Engineer: The target is a DUF4357 domain-containing protein from Actinomycetes: MEITLVIDDELVIDGLRRKEPLRVRVVVDVADQPSAPAQPVGPPKGPLAPLMARGDLQVGERLYWRRPRLGKTFIAVVLASGELEINGRRYQSPSDAASACAGGAANGWTAWRRERDGTPLNKLR

The starting minibinder is: DRELFRLLDRVFREISDEYRLILVEIEGNSIYVEVLKEKGNSIEYEFPRYAFEYFRNEEFLKEISKNPYEKLKEFYERVLNQ

Predicted structure:
Amino acid sequence: MEITLVIDDELVIDGLRRKEPLRVRVVVDVADQPSAPAQPVGPPKGPLAPLMARGDLQVGERLYWRRPRLGKTFIAVVLASGELEINGRRYQSPSDAASACAGGAANGWTAWRRERDGTPLNKLR
Amino acid sequence: DRELFRLLDRVFREISDEYRLILVEIEGNSIYVEVLKEKGNSIEYEFPRYAFEYFRNEEFLKEISKNPYEKLKEFYERVLNQ
């Protein structure tokens, strides 16, 4: 049986509450609320989806863009959704991701390279 | 500027079918253009900011498109000498 009042929860074990009764108000979500079922991530969408379907890109694979003038290399990670993630932000296309790393207009198909072999994305399209 | 990117991308492709434009970025008094050359190399060009007016001029771009290799080389050298 699992019924927990808002104040009572399993954190209040018999031994612990005997030591020094300080009243601590704990907000506990009632456990009888169902958790939303995990929704499966659907098939990848967007311009990278065909590459992922052919196996040219894999979920979790890293892309890079070396910016010599800045002395930096940007890393983008392929997500199961078909988006690219850079520093916790998601981008729907390679060019959106490249533009976020630039102060101007950029073409992500020529900017991004697959890290495992250095192949520019435009060669995989 | 996306329109400028597209116009310059076309011009670079007409210079060589191996060239692909990566980036056009304006910063300070400079316009930086990064170009992918086939076989994995990237080349960067730097133009003075006032070159922006030339890149926006349709007649200038039409002349470059007619003979892009020679015209871009000539433009690059002339703009830098000003």

Where do they meet?

Analyst: All structures and binding effects here are computed, with nothing measured in an assay. The binder's first strand runs along target residues 105 to 107, with binder Ile22 and Val24 making backbone hydrogen bonds to target Asn107 and Ala105, respectively. Binder Ile22 and Leu23 rest against target Trp65, while binder glutamates pair with target Arg67 and Arg69.

Engineer: Is it correct that the L21V+L23Y candidate is predicted to outperform the starting design?

Analyst: Incorrect; it is predicted to underperform badly. In the first strand, binder Leu21 originally hydrogen-bonds through its backbone to target Thr110, and binder Leu23 lies against target Trp65 and Ala106. The candidate has no reliable pose. Tyrosine may be too bulky there, but the two mutations cannot be separated.

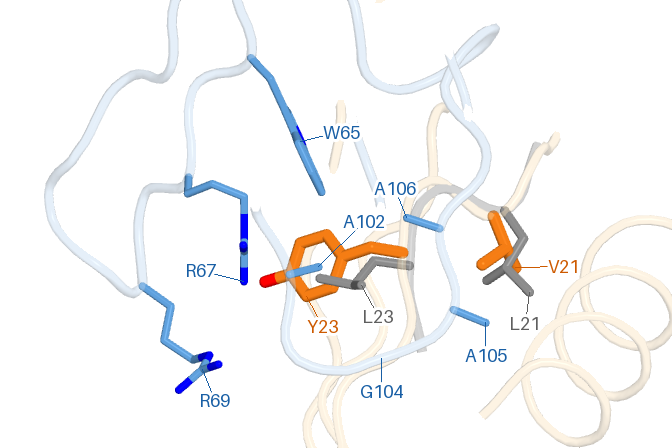
L23Y and L21V overlaid on the earlier pose near target Trp65 and Ala106, with old side chains gray, new ones orange and target residues blue. Dashes in these pictures mark polar contacts in a single prediction; the description keeps to bonds found in a majority of the models.

Engineer: What happens to affinity with D1E+G40W?

Analyst: Predicted affinity falls. Binder Asp1, at the chain's tip, only grazes target Ala105, while the backbone of binder Gly40, in the third strand, hydrogen-bonds to target Arg113. The new contacts are uncertain. Tryptophan might crowd that spot or disfavor a backbone shape that glycine allows.

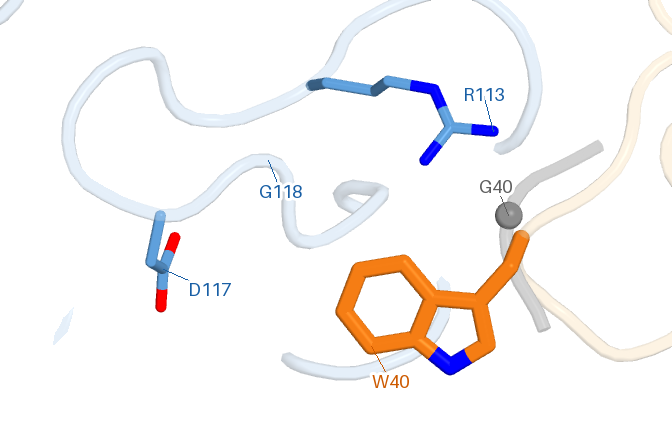
G40W overlaid on the earlier pose, near target Arg113, Asp117 and Gly118.

Engineer: How does E25L+G40E fare against the starting design?

Analyst: It fares far worse in the prediction, with no dependable placement. Binder Glu25, in the first strand, normally forms salt bridges with target Arg67 and Arg69 and hydrogen-bonds to the backbone of target Gly103. Leucine's side chain can do neither, though replacing binder Gly40 may also contribute.

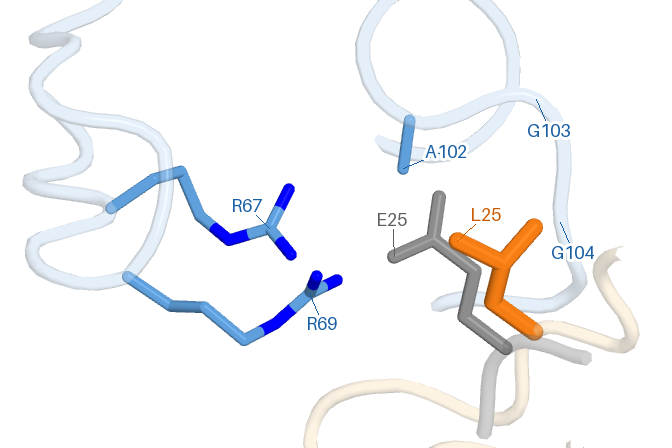
E25L beside target Arg67, Arg69 and Gly103.

Engineer: Classify binding after V24A+E58P as increased, decreased or unchanged.

Analyst: About unchanged, as modelled, so the starting design stays. The pose shifts, but binder Ala24 keeps valine's hydrogen bond to target Ala105, which uses only backbone atoms. Binder position 58, in the third helix, has no consistent target contact before or after.

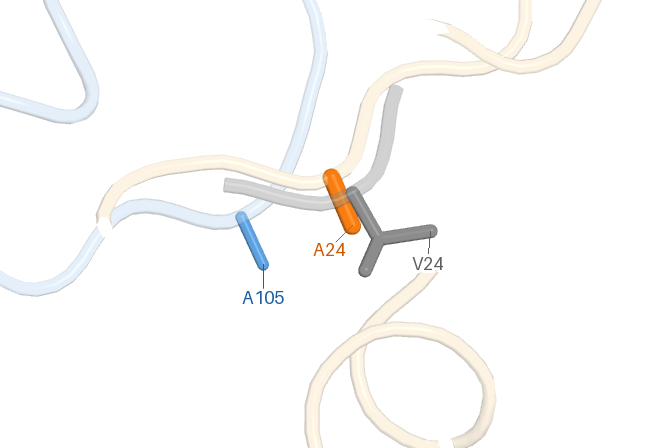
V24A beside target Ala105, with the old binder overlaid on the new pose.

Engineer: Identify the impact of L23A+V24A on binding strength.

Analyst: Predicted binding strength increases, making this the best design so far. Binder Ala23 still touches target Trp65 and Ala106, and binder Ala24 keeps its backbone bond. The binder resettles, adding a hydrogen bond from its Tyr19 to target Glu10, and packing its Glu34 and Glu44 against target Trp65 and Arg25, respectively. Since V24A appeared in a neutral pair, the smaller side chain at 23 plausibly lets the strand sit better, though the alanines may act together.

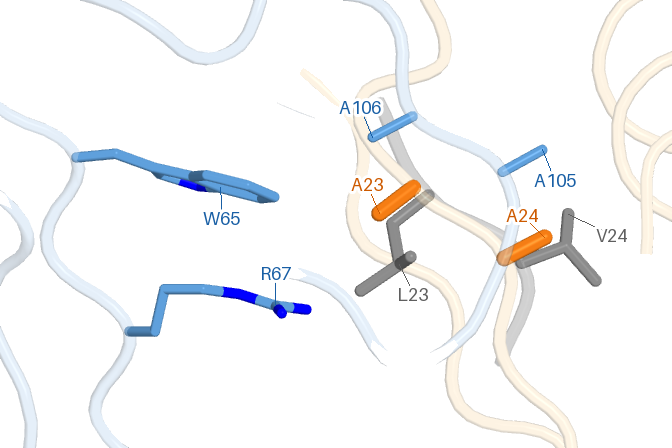
L23A and V24A near target Trp65, Ala105 and Ala106, with the old binder overlaid on the new pose.

Engineer: What's L72A+Y76L likely to do to binding?

Analyst: Likely diminish it, according to the prediction. In the binder's fourth helix, Leu72 and Tyr76 lean on target Leu11 and Leu22, respectively, and neither smaller replacement holds a contact. As the pose moves, binder Tyr19 loses target Glu10, and binder Glu44 trades target Arg25 for Arg69. The lost helix packing may have supported the earlier orientation.

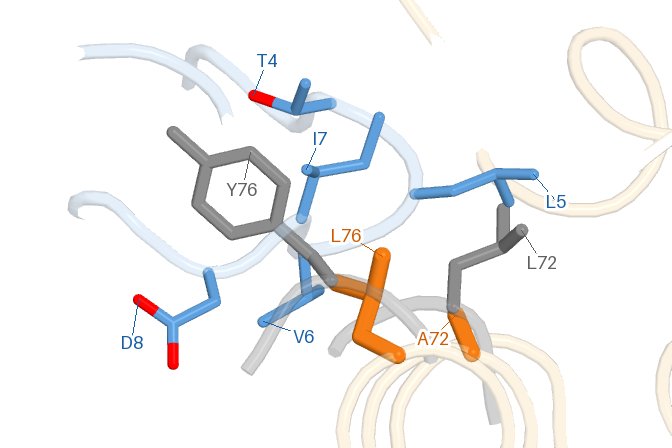
L72A and Y76L with target Thr4 through Asp8, the old binder overlaid on the new pose.

Engineer: Is it correct that L21M+S42T is expected to outperform the best design so far?

Analyst: Correct; it is predicted to bind better, and both mutations carry forward. Binder Met21 retains the backbone bond to target Thr110. In the third strand, binder Ser42 paired with the backbone of target Val27, whereas Thr42 hydrogen-bonds to target Arg113 in a shifted pose. That bond may help offset binder Glu44 losing target Arg25, but neither mutation is tested alone.

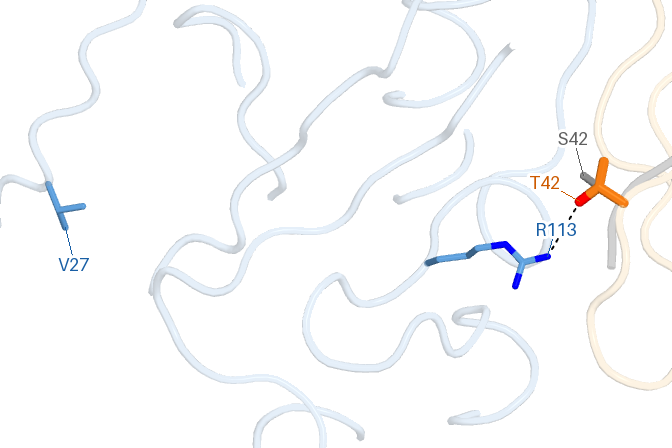
S42T with target Val27 and Arg113.

Engineer: What happens to affinity when E25Y+E44F is introduced?

Analyst: Computed affinity falls sharply, and no trustworthy pose emerges. Beforehand, binder Glu25 bridges target Arg67 and Arg69, and binder Glu44, in the third strand, touches target Pro68. The aromatic replacements remove negative charge beside those arginines. Both candidates replacing Glu25 do very poorly, suggesting its charge matters, although each has a second mutation.

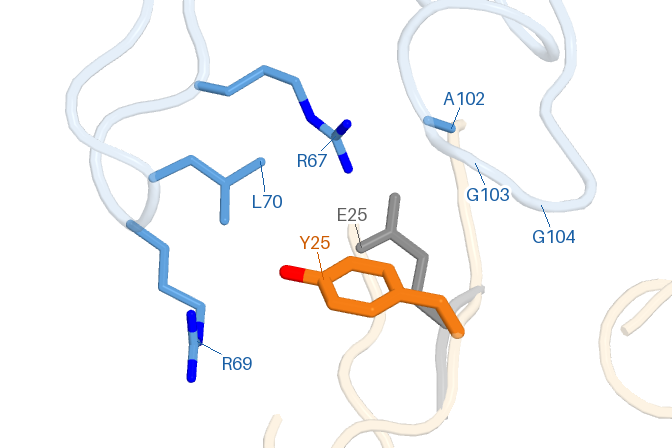
E25Y near target Arg67, Arg69 and Gly103.

Engineer: How does R2M+K37D fare?

Analyst: It fares better in the prediction and becomes the best design so far. Binder Arg2, in the first helix, only brushes target Ala105, while methionine packs against it, a reasonable match for a nonpolar methyl group. Binder position 37, in the second strand, has no stable contact either way. The pose adjusts, and binder Asp1 and Phe5 lose packing on target Gly104 and Asn107, respectively. Methionine is the more visible explanation, but its contribution is not isolated.

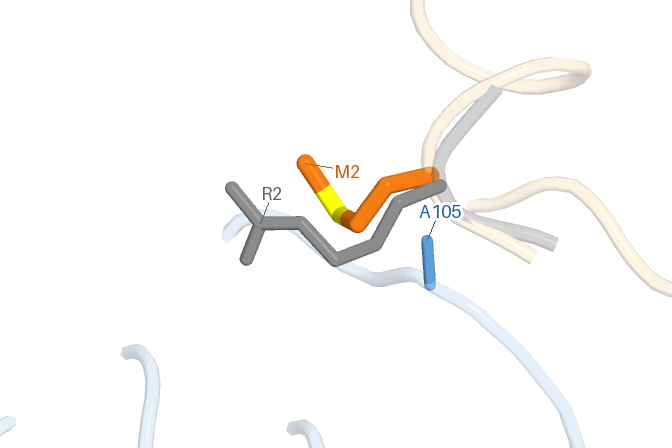
R2M beside target Ala105, with the old binder overlaid on the new pose.

Engineer: Classify the effect of D1L+Y76W on binding.

Analyst: Decreased, as modelled. Binder Leu1 settles against target Gly104, which aspartate only skimmed, and the shifted pose pairs binder Glu18 with target Lys123. However, binder Tyr76 both packed against target Leu16 and hydrogen-bonded to its backbone, and tryptophan keeps neither contact. That loss may outweigh the gains, though either mutation could be responsible.

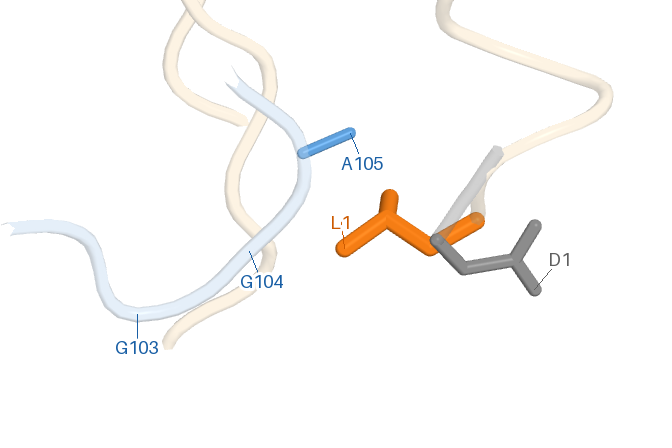
D1L near target Gly103, Gly104 and Ala105.

Engineer: Identify the impact of D1F+A24L on binding strength.

Analyst: Predicted binding strength decreases greatly. Binder Phe1, like aspartate, hardly reaches target Gly104 and Ala105, and binder Leu24 preserves the backbone bond to Ala105. The pose moves, again pairing binder Glu18 with target Lys123. These contacts don't explain the drop. Leucine might fit poorly where alanine and valine are tolerated.

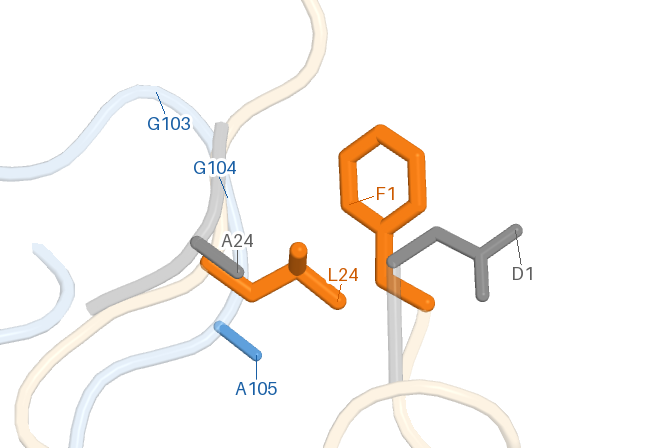
A24L and D1F near target Gly104 and Ala105.

Engineer: What's I15V+V79F likely to do?

Analyst: Likely nothing much to predicted binding, so it is not kept. The pose shifts, but binder positions 15 and 79, in the first and fourth helices, make no lasting target contact with either set of side chains.

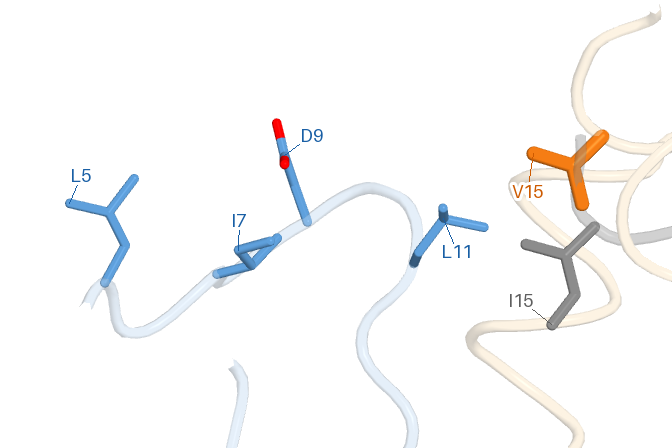
I15V with target Leu5, Ile7, Asp9 and Leu11.

Engineer: Is it correct that V11I+Y76L is predicted to outperform the best design so far?

Analyst: Incorrect; predicted performance is on par, and neither mutation is adopted here. Binder position 11, in the first helix, has no regular target contact before or after. Binder Leu76 gives up tyrosine's contacts with target Leu16 and just grazes target Val12 in an altered pose. Those contacts therefore seem dispensable here, which weakens them as the explanation for D1L+Y76W.

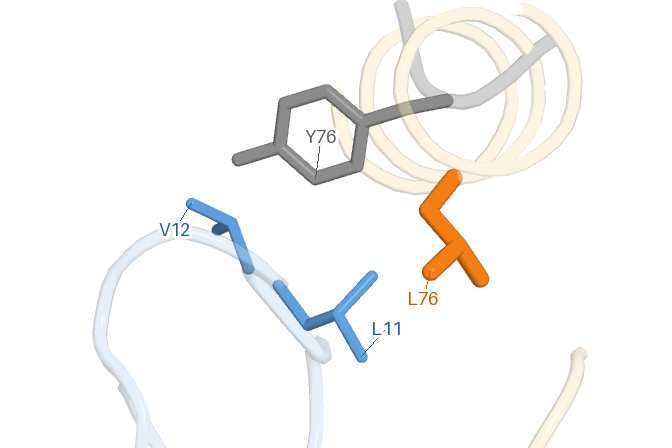
Y76L near target Leu11 and Val12, with the old binder overlaid on the new pose.

Engineer: What happens to affinity with V11I+I15V?

Analyst: Predicted affinity rises, and both mutations are kept. Neither binder position holds a target contact before or after, so direct contacts offer no explanation. Adding a carbon at one position and removing one a helical turn away may repack the binder, consistent with the shifted pose. Each mutation appeared earlier in a neutral pair, so the benefit may depend on combining them.

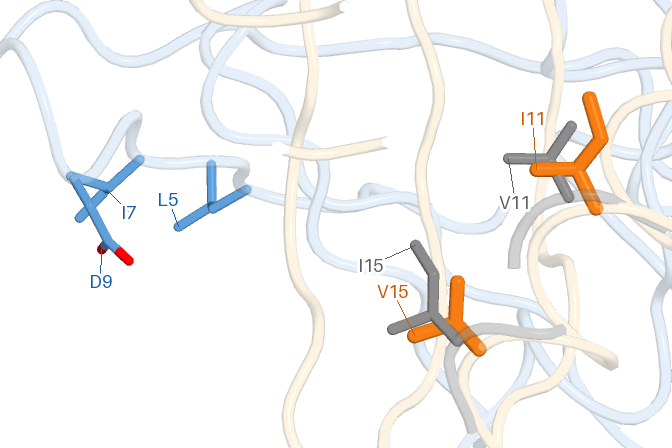
V11I and I15V with target Leu5, Ile7 and Asp9.

Engineer: How does I22M+E44N fare against the best design so far?

Analyst: It fares far worse in the prediction. Binder Met22 retains isoleucine's packing against target Trp65, Thr110 and Ala111 and its backbone bond to target Asn107. Binder Asn44 loses glutamate's marginal contact with target Pro68 and Arg69. Such small changes leave the drop unexplained. Branched isoleucine may brace the strand better, or the negative charge at 44 may help from a distance.

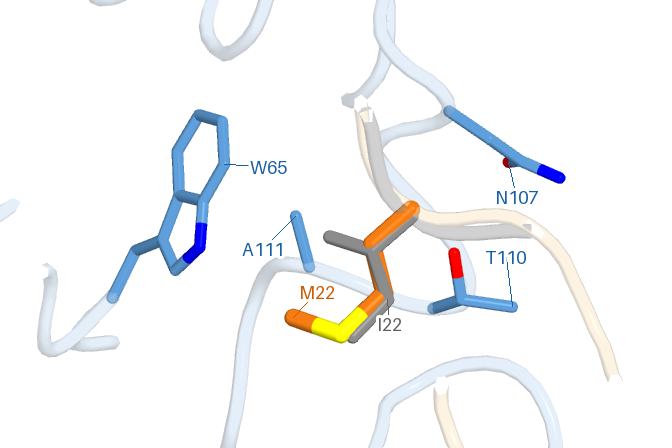
I22M among target Trp65, Asn107, Thr110 and Ala111.

Engineer: Classify the effect of D1W+E34M on binding.

Analyst: Strongly decreased, as computed. Binder Glu34, in the second strand, hydrogen-bonds to target Trp65 and forms a salt bridge with target Arg67. In the shifted pose, methionine touches both but supplies neither polar interaction. Binder Trp1 remains peripheral, just reaching target Ala105. Losing the carboxylate is the likelier cause, though tryptophan may share the blame.

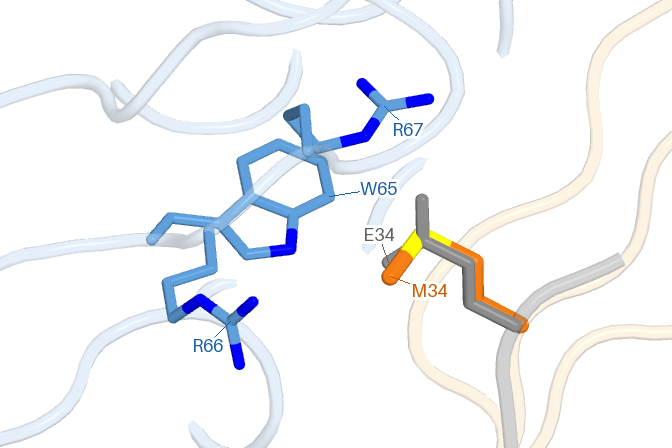
E34M beside target Trp65 and Arg67.

Engineer: Which design is best overall?

Analyst: The one carrying R2M+V11I+I15V+L21M+L23A+V24A+S42T, which has a confidently modelled interface and is predicted to bind far better than the start: DMELFRLLDRIFREVSDEYRMIAAEIEGNSIYVEVLDEKGNTIEYEFPRYAFEYFRNEEFLKEISKNPYEKLKEFYERVLNQ

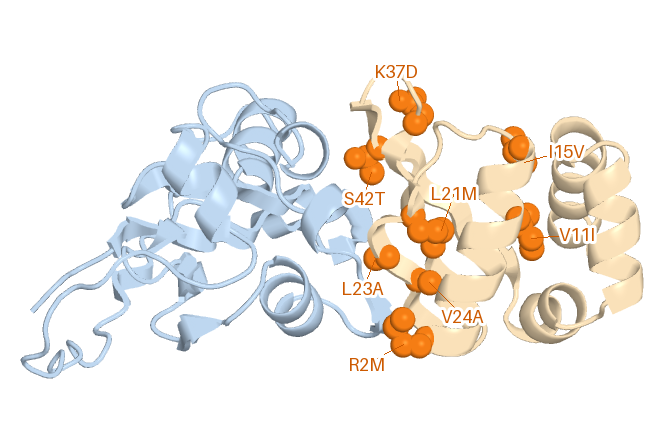
The final complex, with the target pale blue, the binder pale orange and side chains that differ from the start as orange spheres.

Engineer: What does this target want from a binder?

Analyst: The predictions favor a binder strand whose backbone at 21, 22 and 24 hydrogen-bonds to target Thr110, Asn107 and Ala105, respectively. They favor isoleucine at 22 against target Trp65, and small side chains at 23 and 24. Acidic binder residues at 25, 27 and 34 complement target Arg67 and Arg69. Nonpolar binder Met2 and Phe5 cover target Ala105, binder Leu36 meets target Thr110 and Pro120, and binder Gly40 and Thr42 hydrogen-bond to target Arg113. Away from direct contact, binder Ile11 with Val15 is preferred.

The predictions disfavor candidates that add bulk at binder 23 or 24, replace Ile22 or Gly40, remove the charge at 25, 34 or 44, or trim 72 and 76 together. Every candidate replacing binder Asp1 also loses ground. Because all mutations come in pairs, each single-position preference remains an inference.